Substitutions at the interface of a minibinder and a YceI-like domain

The starting design is a 78-residue minibinder that lays its first helix across strands and loops of the target, a lipid/polyisoprenoid-binding YceI-like domain-containing protein from Bacillota. All structures and effects on binding are computed rather than measured, and may be mistaken.

Target sequence: MWNRSYNVIMRTPIGARYGTVSVTVDNSTISGMLDILKKANPFHGNINKKGDCRIKGELTTLMRTIPYNATGRITKEALVLKLKGERESFEITGTVSAPIPVKEQII

Starting binder sequence: SDEDLVLAHAEMALTDVAYEDDPGEQRREHRRTQRFFRRQLRRLRRKGASAATLRRMRREFRRMEDRMFEVIARRAAQ

Early in helix 1, binder L5, V6 and H9 meet the target's T12–G15 loop, which Q40 reaches from helix 2. Binder M12 rests against target M10, R17, L37 and F90. Binder E11 and T15, with M64 and R67 from helix 3, engage target T61–R64, while binder D16, Y19 and E20 gather around target K38. This design is the first lead, and each trial modifies the current lead.

Trial 1. With E11Q, the binder likely ranks below the current lead. In helix 1, the glutamate forms a salt bridge with target R64 and a hydrogen bond with T61. Glutamine has a similar shape but no charge, and the binder adopts a different pose, with Q11 hydrogen bonding to target T12, R17 and the G15 backbone. The charge may help set the helix's position.

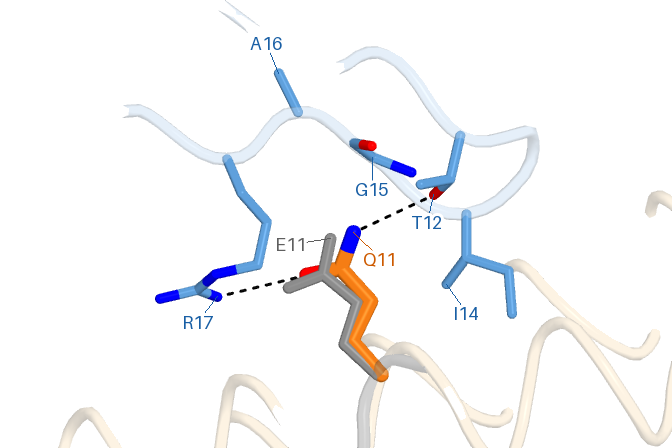
E11Q near target T12, I14, G15 and R17, with the old binder laid onto the new pose; the old side chain is gray, the new one orange and target residues blue. Dashes in these pictures mark polar contacts in a single prediction; the discussion ignores those that don't recur across predictions.

Trial 2. L14I can be regarded as a large downgrade to predicted binding. This helix 1 leucine only grazes target L62, and with isoleucine the binder cannot be placed reliably. So marginal a contact does not explain the loss. Isoleucine branches close to the backbone and may disturb the helix or its fit within the binder.

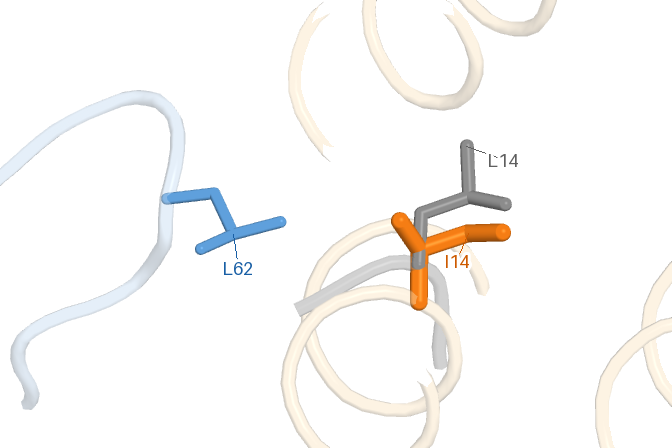
L14I beside target L62.

Trial 3. M12W probably gives a worse binder. Tryptophan retains the methionine's contacts with target M10, R17, L37 and F90 and also reaches L59. The extra reach brings no benefit, which suggests that this largely hydrophobic site suits a slender, flexible side chain better than a rigid double ring.

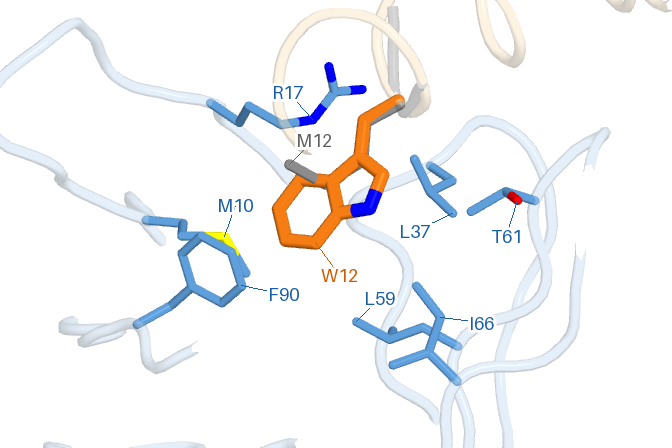
M12W among target M10, R17, L37, L59 and F90.

Trial 4. The likely result of A13V with T15I, both in helix 1, is a loss in affinity. Position 13 remains at the fringe of target R17. Isoleucine at 15 adds contacts with target L37 and K38 but lacks the threonine's hydrogen bond to the L62 backbone, and the salt bridge from binder E11 to target R64 disappears. These polar losses may matter, although neither substitution is tested alone.

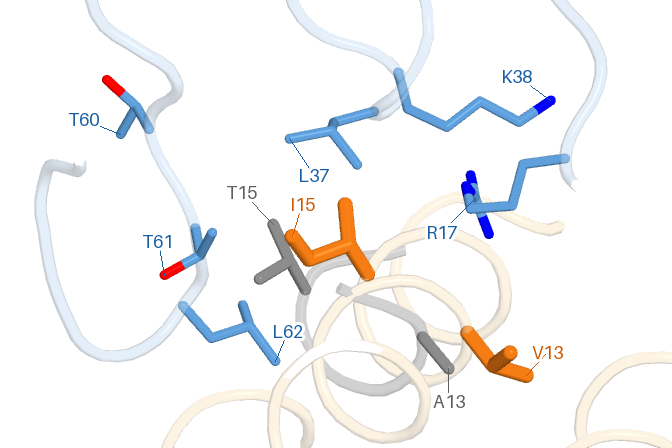
T15I and A13V with target R17, L37, K38, T61 and L62.

Trial 5. D16L is expected to leave binding about as it is. The helix 1 aspartate pairs with target R17 and hydrogen bonds to the K38 backbone. Leucine can do neither, and lies against target R64, I66 and E88 in a different pose. The tie therefore says little about leucine in the original site, and the lead keeps D16.

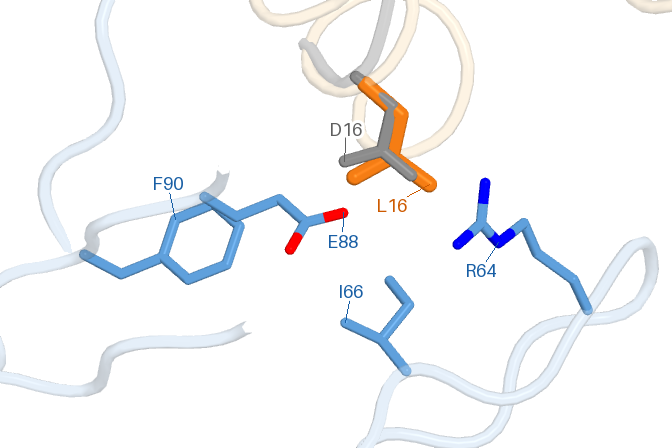
D16L near target R64, I66, E88 and F90, with the old binder laid onto the new pose.

Trial 6. With D4R in helix 1 and T33I in helix 2, the binder is predicted to rank above the current lead. The aspartate hardly meets target R87, whereas arginine lies against it despite their like charges, as stacked arginines can. I33 brushes target I14, where threonine had no steady contact. Binder H9 gains target P13 and F90 and binder A13 gains I14, while binder L5 and V6 lose I14. The helix may seat better, but the credit cannot be divided. Both substitutions are carried forward.

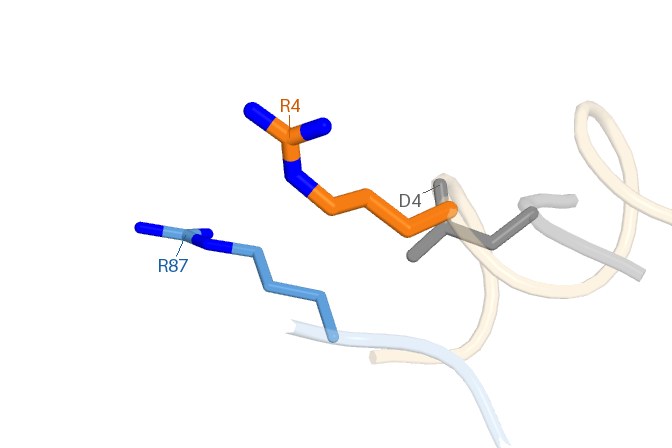
D4R beside target R87.

Trial 7. H9F amounts to a large downgrade in modelled binding. Phenylalanine meets the same target residues as the helix 1 histidine, namely T12, P13 and F90. It replaces a polar ring with a slightly larger, nonpolar one, but the unchanged contacts do not account for the drop.

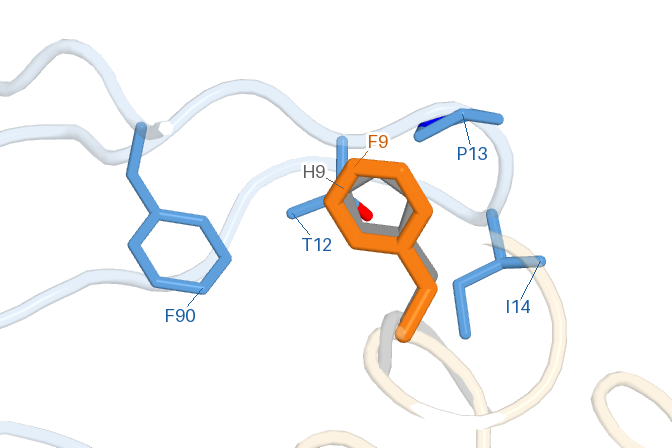
H9F among target T12, P13, I14 and F90.

Trial 8. R67T is probably a neutral change for binding. Threonine gives up the arginine's hydrogen bond from helix 3 to the backbone of target L62, yet still touches L62 and M63. That bond thus appears dispensable. The lead retains R67.

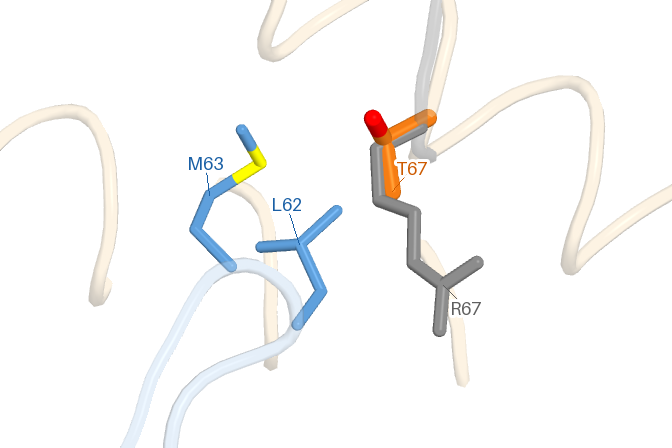
R67T beside target L62 and M63.

Trial 9. The predictions for F36L point to a gain in affinity. In helix 2, phenylalanine covers target P13 and I14, and the smaller leucine touches only I14. Binder H9 now reaches target I14 as binder A13 leaves it, and binder Q40 gains target P13. Removing bulk plausibly lets this loop settle between the two helices. F36L joins the lead.

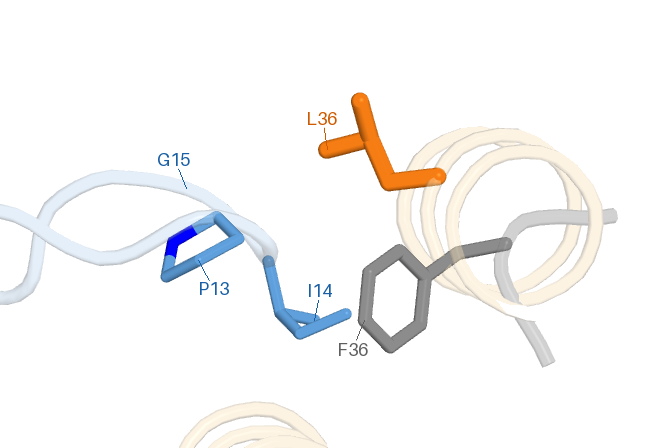
F36L near target P13, I14 and G15.

Trial 10. The computed effect of A8F with T15Q, both in helix 1, is to weaken binding greatly. F8 extends the alanine's contact with target E88 to I66 and F90. Q15 keeps the hydrogen bond to the target L62 backbone and adds others to the backbones of L37 and T60. Meanwhile, binder H9 and M12 both lose target F90, so the new ring may be displacing useful contacts, although this pair alone cannot establish that.

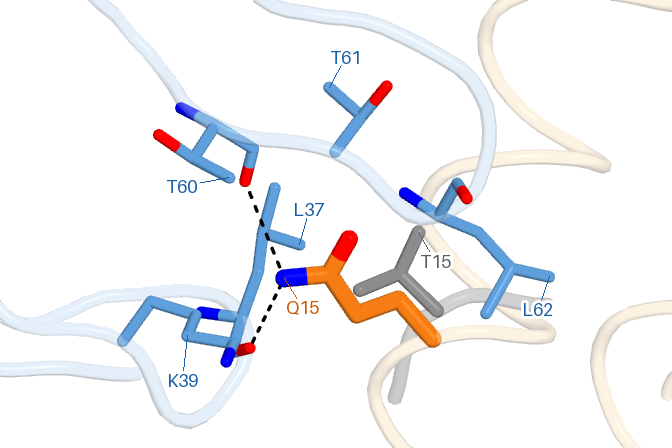
T15Q with target L37, K39, T60, T61 and L62.

Trial 11. With T15Q alone, the binder likely falls below the current lead. The additional backbone hydrogen bonds form again, but binder E11 loses its close fit against target R64. Both isoleucine and glutamine are larger than threonine and accompany changes at E11, suggesting limited room here. The loss is smaller than in trial 10, which implicates A8F in the further decline there.

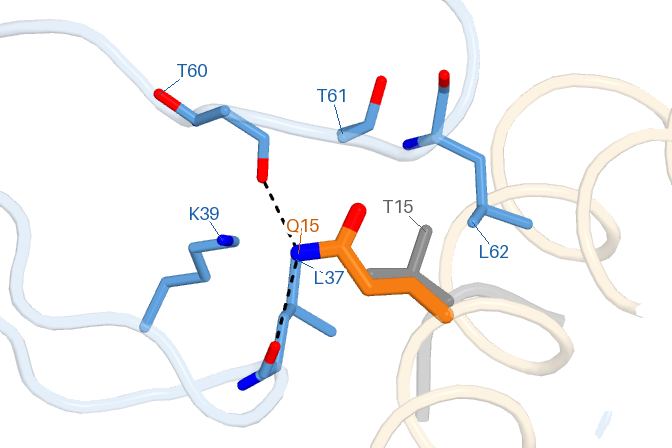
T15Q near target L37 and T60–L62.

Trial 12. Q40S counts as a downgrade to expected binding. The helix 2 glutamine lies along target P13 and I14, whereas serine offers only a hydrogen bond to the P13 backbone. Binder D16 also loses a salt bridge with target K38. One new bond apparently cannot replace the longer side chain's coverage of the loop.

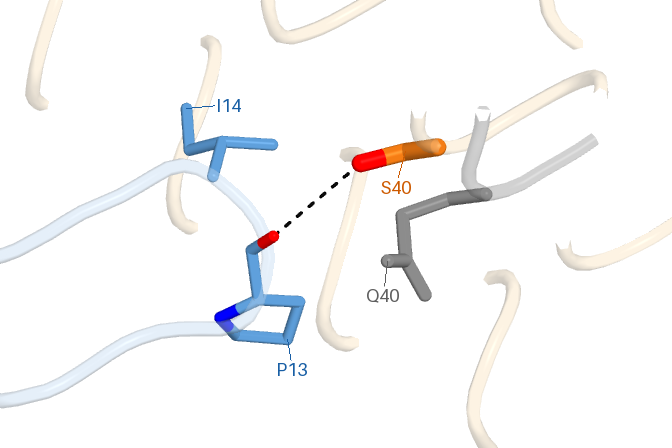
Q40S beside target P13 and I14.

Trial 13. Y19W probably makes a weaker binder. Near the end of helix 1, tyrosine rests on target K38, and tryptophan spreads onto K39 as well. Aromatic rings generally sit well against lysine, and the contacts leave the loss unexplained.

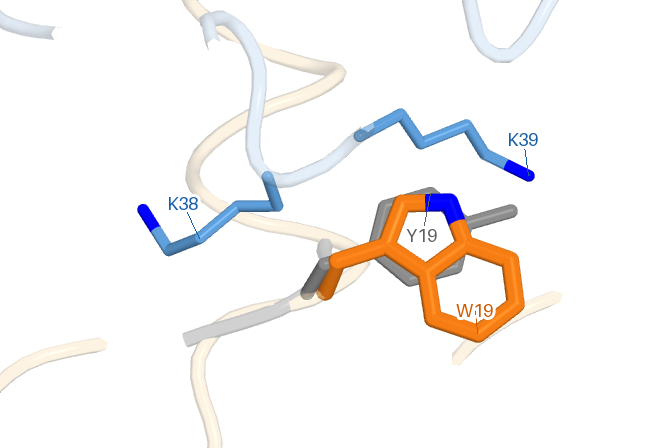
Y19W beside target K38 and K39.

Trial 14. For R32K, the probable outcome is a loss in affinity. The helix 2 arginine lies near target R17, another like-charged pairing. Lysine keeps the charge but makes no lasting target contact, and the pose shifts. Arginine's flat guanidinium group may help position the binder in a way that charge alone does not.

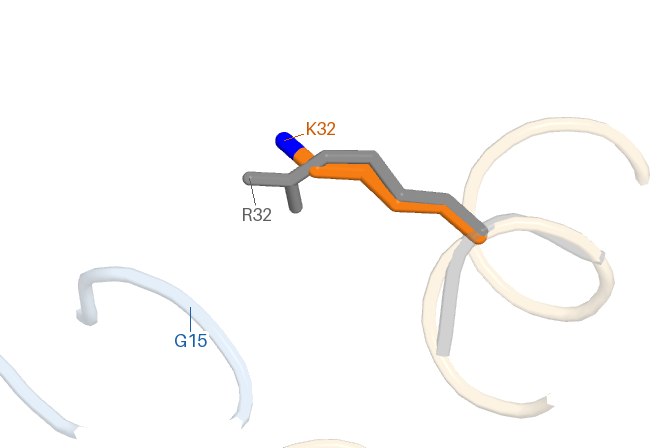
R32K near target G15.

Trial 15. Q40M is predicted to weaken binding. Methionine is long enough to preserve the contacts with target P13 and I14, yet the salt bridge between binder D16 and target K38 is again lost. Covering the loop is apparently insufficient, and glutamine's neutral amide may also matter.

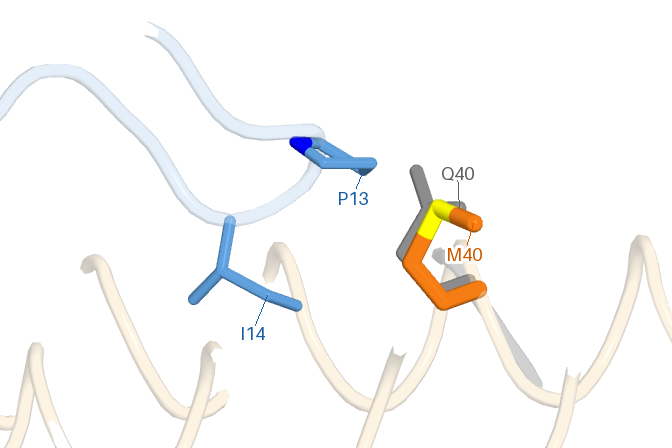
Q40M beside target P13 and I14.

Trial 16. With H9F, the binder is now expected to rank above the current lead. Histidine touches target T12, I14 and F90, and phenylalanine adds P13, although binder A8 loses target E88. The only sequence difference from trial 7 is F36L. A reasonable inference is that the loop accommodates phenylalanine at 9 once the ring at 36 has gone. H9F is carried forward.

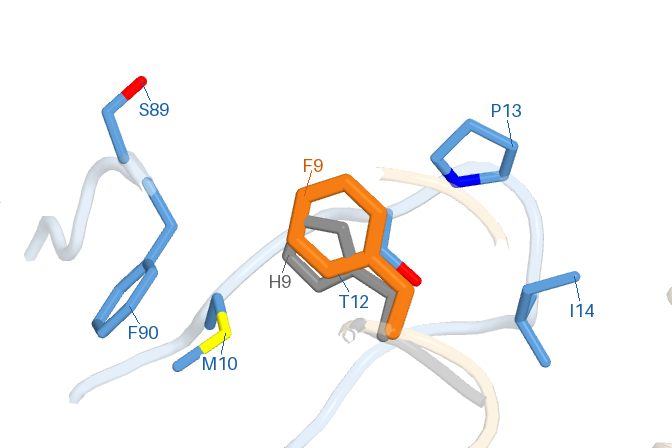
H9F among target M10, T12, P13, I14, S89 and F90.

Trial 17. Q40K represents a large downgrade in predicted binding. Lysine keeps target P13 but loses I14, and binder M68 in helix 3 parts from target L62. A charge is probably ill suited to this nonpolar part of the loop. Together with serine and methionine, the result suggests a preference for a side chain that is long, polar and uncharged.

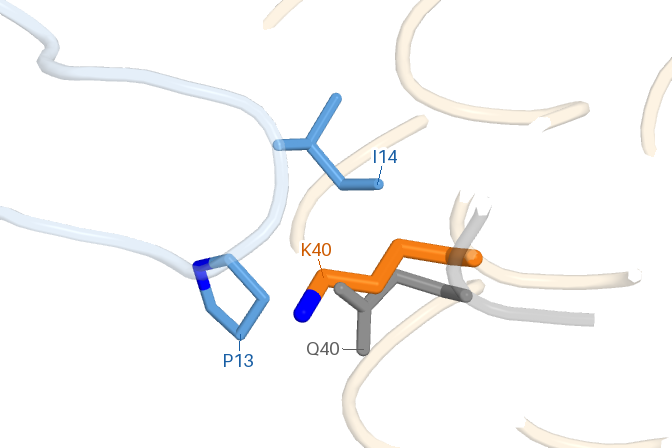
Q40K beside target P13 and I14.

Trial 18. A8P with M12Q probably gives a much worse binder. Proline makes closer contact with target E88 than alanine does, but tends to distort a helix. Q12 keeps target L37 and gains a backbone hydrogen bond to R17, while losing the methionine's hydrophobic partners M10 and F90. Binder D16 also loses its bonds to target K38. Either substitution could be responsible.

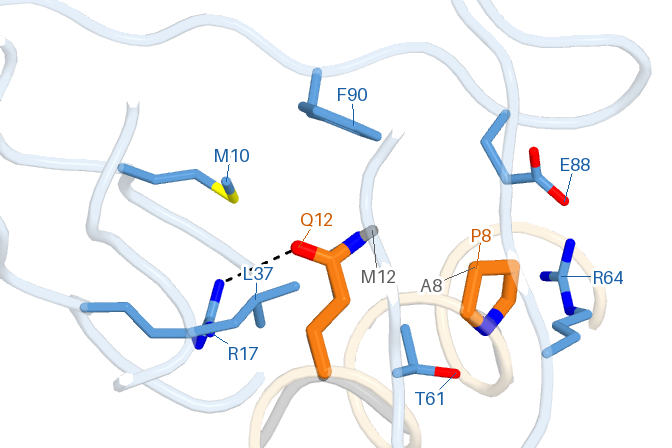
M12Q and A8P with target M10, R17, L37, E88 and F90.

The best design overall is the lead from trial 16, carrying D4R, H9F, T33I and F36L. It is predicted to bind far better than the starting design, and its interface is modelled with confidence.

Final binder sequence: SDERLVLAFAEMALTDVAYEDDPGEQRREHRRIQRLFRRQLRRLRRKGASAATLRRMRREFRRMEDRMFEVIARRAAQ

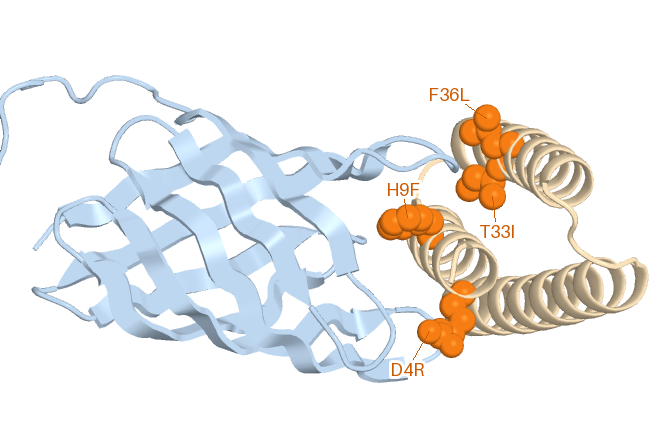
The final complex, with the target pale blue, the binder pale orange and side chains that differ from the start as orange spheres.

For this target, the predictions favor closely fitted hydrophobic contacts around its P13–I14 loop and F90. Binder F9 is favored there when position 36 is leucine, with F37 against target I14 and a neutral glutamine at 40 along the loop. Flexible methionine is preferred at binder position 12, facing target M10, L37 and F90. Toward target T61–R64, the favored residues are an acidic E11 and a small, hydrogen-bonding T15. Binder D16, Y19 and E20 engage target K38, although D16L ties in another pose and E20 is untested. The predictions also favor keeping binder L14 and R32 and adopting R4 and I33 as a pair, while position 67 tolerates threonine.

They disfavor phenylalanine at both 9 and 36, greater bulk at 12, 15 or 19, loss of the charge at 11, and serine, methionine or especially lysine at 40. Phenylalanine and proline at 8 are also suspect, though each is tested only in a pair. Additional contacts alone are a poor guide to predicted affinity here, and a side chain is best judged together with its neighbors.